# Interface mutations in a minibinder against RimI

The target was the ribosomal protein S18 acetylase RimI.

Target sequence: MIRIVGPDDWAEWRDLRLAALRDAPSAFTATLADWHDAPERRWRDRLANSFNVVADLDGRAVGMATGFPRDGEVELGTLWVAPHARGRGVGEALVRAVLSWAQDRRVTLRVADHNTAAEALYRRLGFTGYGRLEYQTESRPPI

Starting binder sequence: MTKRERLKLLLKLMEAQQRAYLAAMKEASEEDEDKIFDRNNEAMNELVREYNKVARELDEEEKEAS

Each effect reported here came from a model's assessment of a predicted interface, so structures and outcomes alike were computed rather than measured.

## The target's P7 loop and the stretch from R41 to N49

The first design, N45D, gave a predicted gain and became the baseline. On the binder's second helix, asparagine had rested against target P7 and D8, hydrogen bonding to both the backbone and side chain of D8. Aspartate kept the packing and the backbone bond but brought two negative charges together, while binder R56 left target M1. These changes did not explain the improvement.

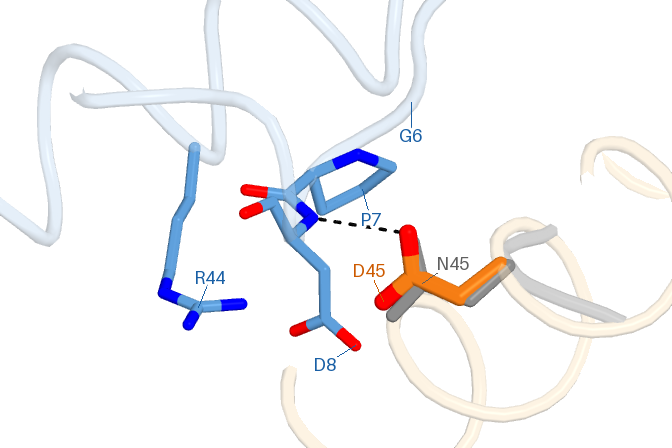
Binder mutation N45D, with the old side chain in gray, the new one in orange and target G6, P7, D8 and R44 in blue. Dashes in these pictures mark polar contacts in a single prediction; the description keeps to bonds found in a majority of the models.

D34I+N41K produced a large predicted loss. Binder D34 had formed a salt bridge with target R41, while binder N41 had touched target P7 and hydrogen bonded to target R44. The variant could not be placed reliably. Removing an acid and adding a base near two arginines was plausibly unfavorable, although neither mutation was tested alone.

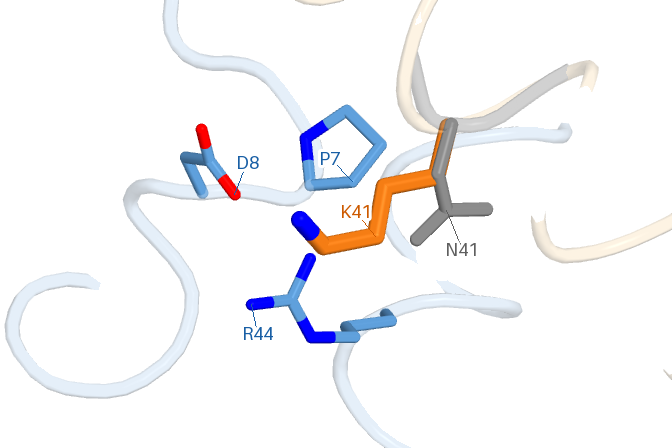
N41K laid onto the earlier design's pose, with target P7, D8 and R44.

A large predicted loss also followed Y21K, on the first helix. The tyrosine's hydrogen bond to target D45 gave way to one from lysine to target N49. Binder N41 also lost its bond to target R44, and binder N52 its packing on target R3. The rigid ring may have seated the binder in a way that a flexible chain could not.

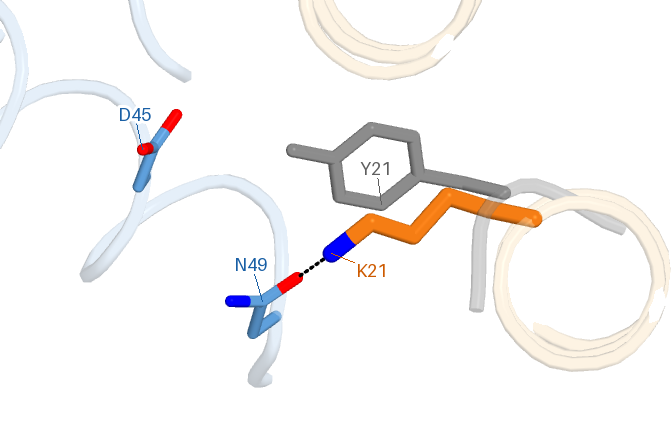
Y21K beside target D45 and N49.

Binder mutation D45V led to a large predicted loss. Valine still lay against target P7 and D8 but could not hydrogen bond to the D8 backbone. Elsewhere, binder Y21 gained packing on target N49, while packing on target R44 and R3 was lost. Asparagine and aspartate both made the backbone bond, which suggested that it mattered here.

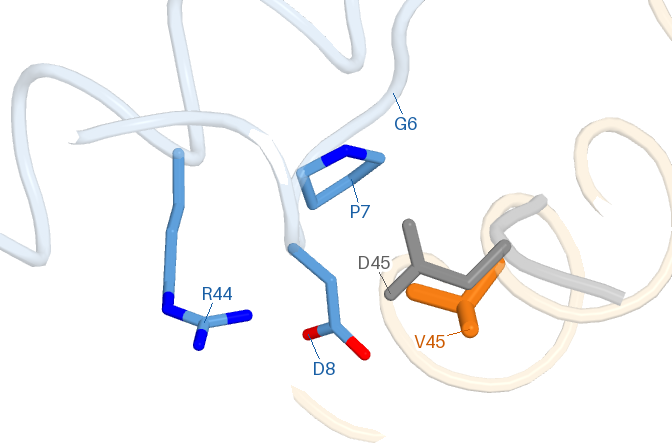
Binder D45V beside target G6, P7, D8 and R44.

L22I left the prediction essentially unchanged and was not retained. Leucine had only grazed target N49, and isoleucine found no consistent partner, so there was apparently little to lose.

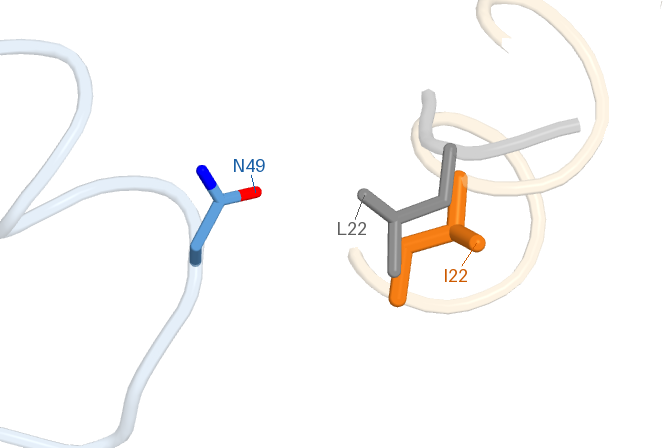
L22I beside target N49.

For L11M+Y21T, the result was a predicted loss. Methionine kept leucine's contacts with target F51 and W101, whereas the short threonine lost the bond to target D45 and scarcely reached target N49. The second helix gained polar contacts with target R41, D45 and N49 but gave up contacts with R44 and R3. Removal of the tyrosine was a plausible cause, though not an isolated one.

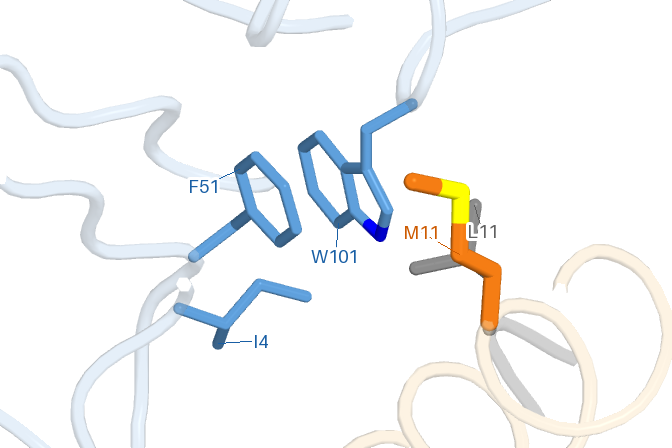
L11M beside target I4, F51 and W101.

F37Y brought a predicted loss. Phenylalanine had lain across R41, R44 and D45 of the target helix. Tyrosine touched only R41 and D45, and binder N41 lost its bond to target R44. The extra hydroxyl may have made the ring harder to accommodate.

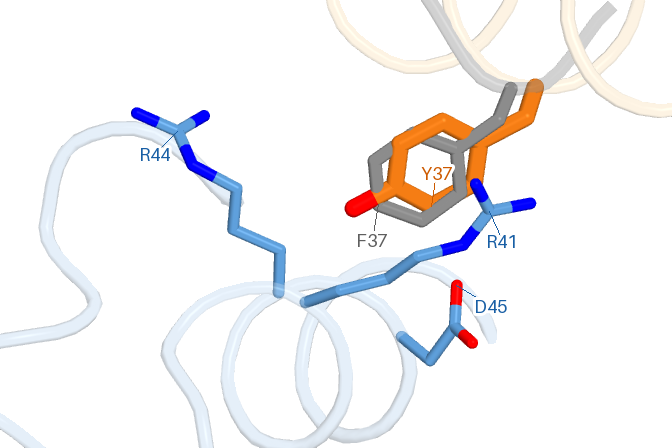
F37Y beside target R41, R44 and D45.

## The surface around target S50 and F51

Q18N+R49M, still on the N45D baseline, gave a large predicted loss. Binder Q18 had touched target S50 and hydrogen bonded to the backbone of target A48 and S50, while binder R49 had only brushed target D8. No dependable arrangement emerged for the variant. Asparagine may have been too short to engage this surface, but the removal of arginine could also have contributed.

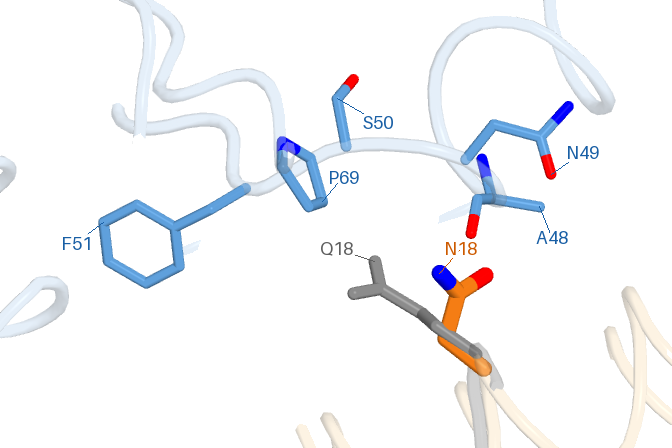
Q18N laid onto the earlier design's pose, with target A48, N49, S50, F51 and P69.

With L11F+N52G, the predicted loss was again large. Binder L11 had sat against target F51 and W101, and binder N52 had touched target R3 and bonded to the backbone of target I4. The variant's placement was uncertain. Phenylalanine might have crowded the aromatic pair, while glycine removed a hydrogen-bonding side chain and might have loosened the helix.

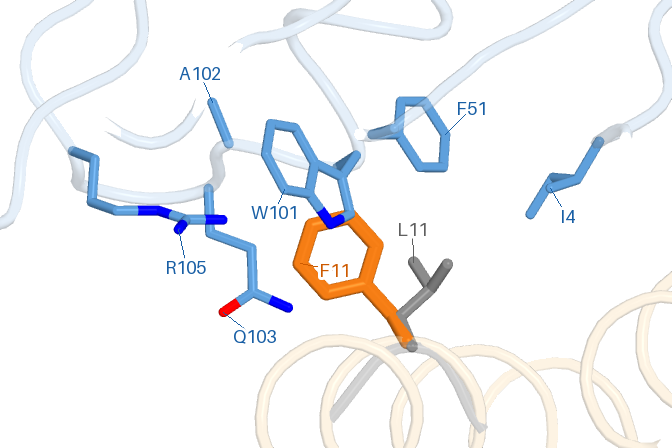
L11F laid onto the earlier design's pose, with target I4, F51, W101, A102, Q103 and R105.

Q18I yielded a predicted gain and joined N45D in the baseline. Isoleucine gave up glutamine's bonds to the target backbone and instead nestled against target N49, S50, F51 and P69. Binder Y21 added packing on target A48 and N49, and the backbone of binder L11 bonded to target W101. This partly hydrophobic site appeared to favor broad nonpolar contact over the original hydrogen bonds.

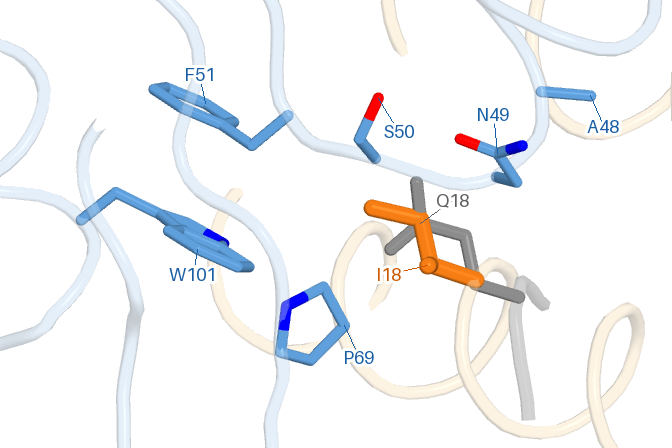
Q18I among target A48, N49, S50, F51, P69 and W101.

## Target arginines R41 and R105

F37Q made no appreciable predicted difference and was not carried forward. Glutamine hydrogen bonded to the side chain and backbone of target R41 and still touched target D45, but not R44. Binder D34 and D38 added contacts with target R41, while binder L11 lost its backbone bond to target W101. Polar contacts apparently could stand in for the ring, so lost R44 packing was not by itself a full explanation for F37Y.

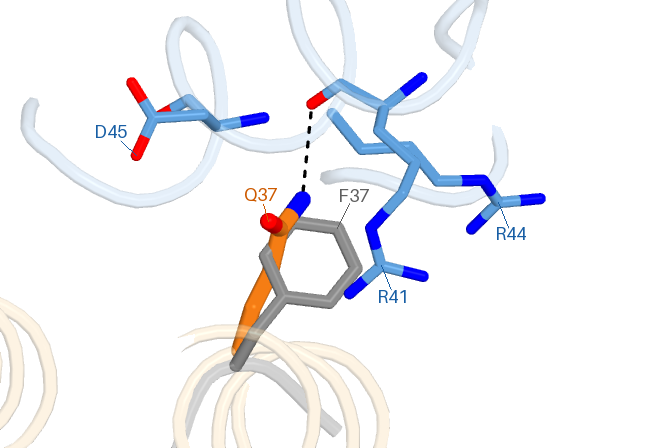
F37Q beside target R41, R44 and D45.

E15M+N41T produced a predicted gain, and both mutations entered the baseline. Glutamate had touched target W101 and formed a salt bridge with target R105; methionine lay against both. Threonine kept asparagine's contact with target P7. Binder I18 now reached target W101 and binder L22 reached target P69, although the backbone bond from binder L11 was lost. A more continuous hydrophobic patch was a reasonable explanation, but the credit could not be assigned to either mutation.

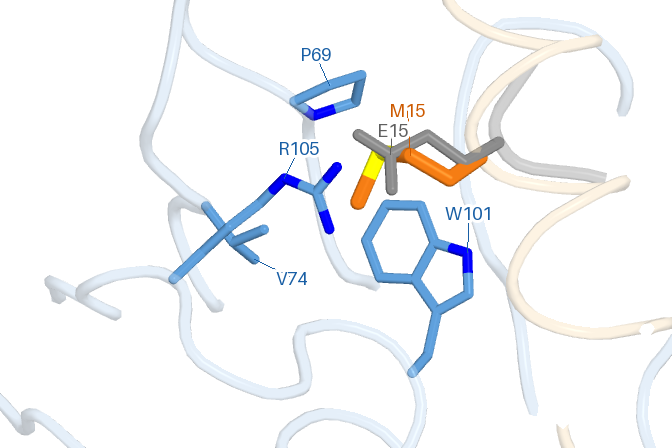
E15M beside target P69, V74, W101 and R105.

## The target-facing side of the first binder helix

K12R was predicted to be neutral, and lysine stayed. Both long, basic side chains leaned on target Q103, consistent with a conservative exchange.

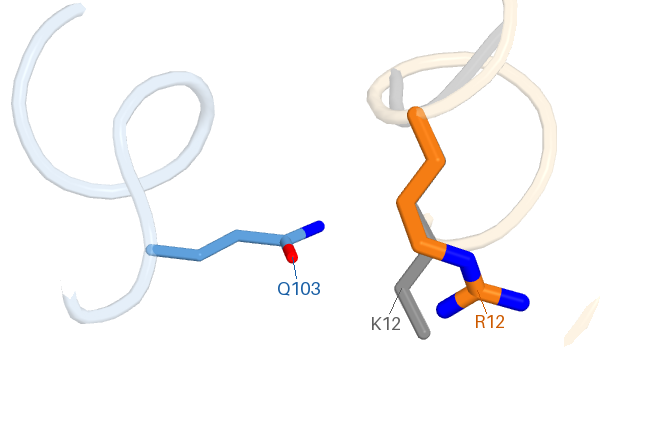
K12R beside target Q103.

A predicted loss accompanied M15Q+Y51Q. Binder Q15 kept the contacts with target W101 and R105 and added a hydrogen bond to R105, and binder Q51 still touched target I4. Binder L22, however, left target P69. Polar amides may have covered these nonpolar surfaces less favorably, though the two effects could not be separated.

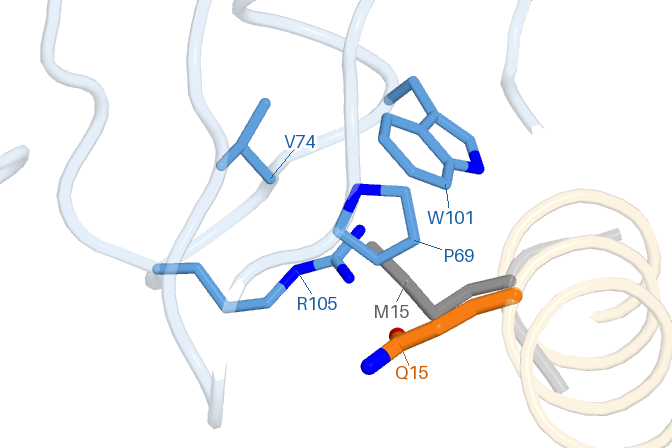
M15Q beside target P69, V74, W101 and R105.

K12T had little predicted effect and was not adopted. Threonine replaced lysine's packing on target Q103 with a hydrogen bond to the same residue, apparently an even trade.

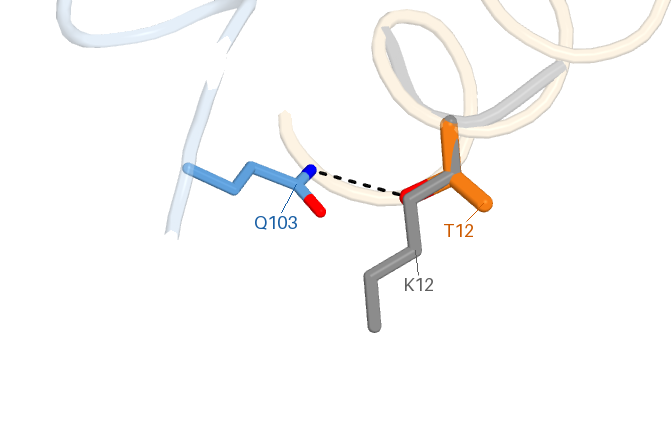
K12T beside target Q103.

I18S+Y21W resulted in a large predicted loss. Isoleucine had spanned target N49, S50, F51, P69 and W101, whereas the small, polar serine made only glancing contacts. Tryptophan stayed against target N49 but lost tyrosine's bond to target D45 and its packing on target A48. Either change could have been costly, since both stripped contacts from adjacent turns of the helix.

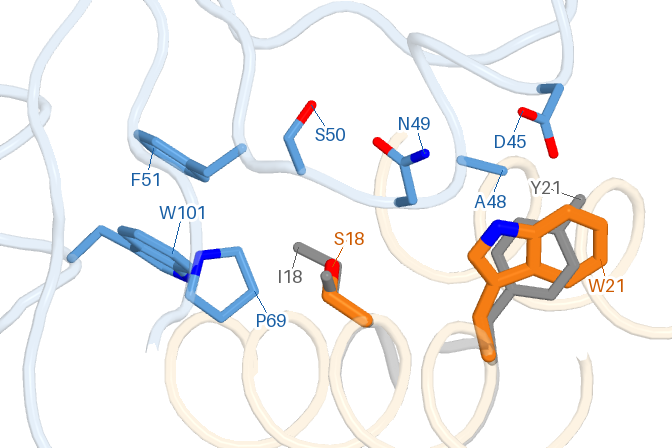
I18S+Y21W among target D45, A48, N49, S50, F51, P69 and W101.

The prediction held roughly steady for K12F+R19H, which was not retained. Phenylalanine lost lysine's contact with target Q103 and found no stable substitute. Histidine kept arginine's packing on target P69 but not its bond to the backbone of target D71, and binder L22 slipped off P69. These lost contacts therefore seemed to contribute little.

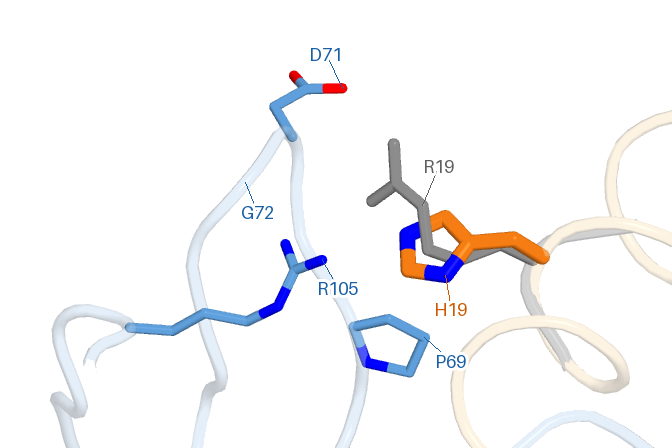
R19H beside target P69, D71, G72 and R105.

L11M+Y21K gave a predicted loss. Methionine left target F51, lying against target S100 and W101 with a backbone hydrogen bond to the latter, and binder L22 lost target P69. Lysine formed a salt bridge with target D45, touched target A48 and bonded to target N49. Taken with Y21K alone, this suggested that polar contacts did not replace the tyrosine ring, although L11M may have shared the cost.

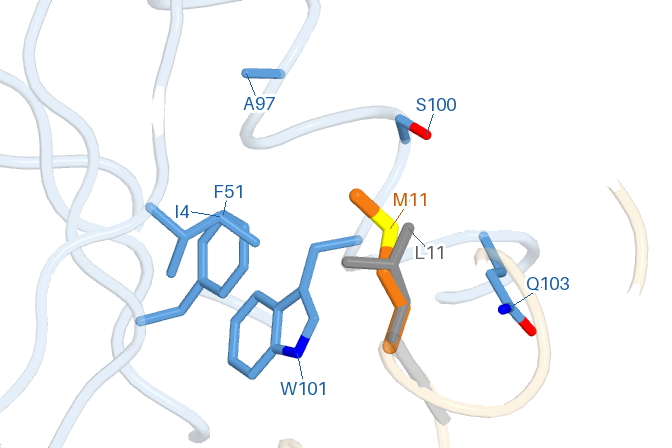
L11M beside target I4, F51, A97, S100, W101 and Q103.

## The interface as a whole

The best design was E15M+Q18I+N41T+N45D, which showed a large predicted gain over the start and a confidently modelled interface.

Final binder sequence: MTKRERLKLLLKLMMAQIRAYLAAMKEASEEDEDKIFDRNTEAMDELVREYNKVARELDEEEKEAS

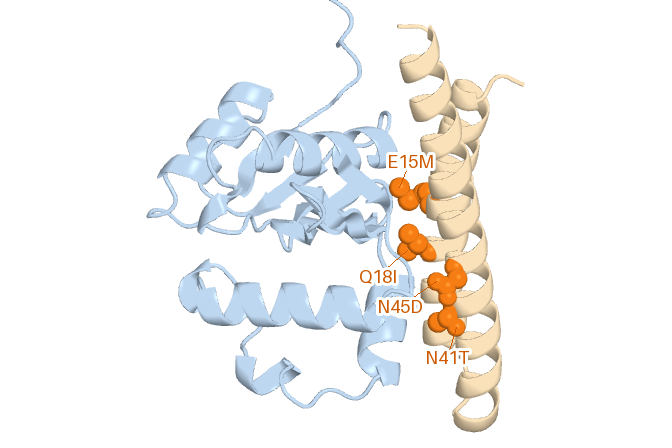
The final complex, with the target in pale blue, the binder in pale orange and the side chains changed from the start as orange spheres.

On the first helix, the predictions favored a nonpolar ridge of binder L11, M14, M15 and I18 over target I4, F51, P69 and W101, with the clearest evidence for isoleucine at position 18. Beside it they favored tyrosine at position 21, which combined ring packing with a hydrogen bond to target D45. Binder positions 12 and 19 tolerated the substitutions tried.

On the second helix, they favored a short polar side chain at position 45 that could bond to the backbone of target D8. Aspartate did best, and in the final complex it also formed a salt bridge with target R44. Binder position 37 accepted phenylalanine or glutamine, and position 41 accepted threonine. The final model also paired binder D34 with target R41, binder R49 with target D8 and binder N52 with the backbone of target I4, although none of these was tested alone.

The predictions argued against replacing binder Y21, and against valine at position 45 or tyrosine at position 37. Less directly, from paired mutations, they disfavored short polar residues at position 18, glutamines at positions 15 and 51, phenylalanine at 11 together with glycine at 52, and a more positive binder surface opposite target R41 and R44.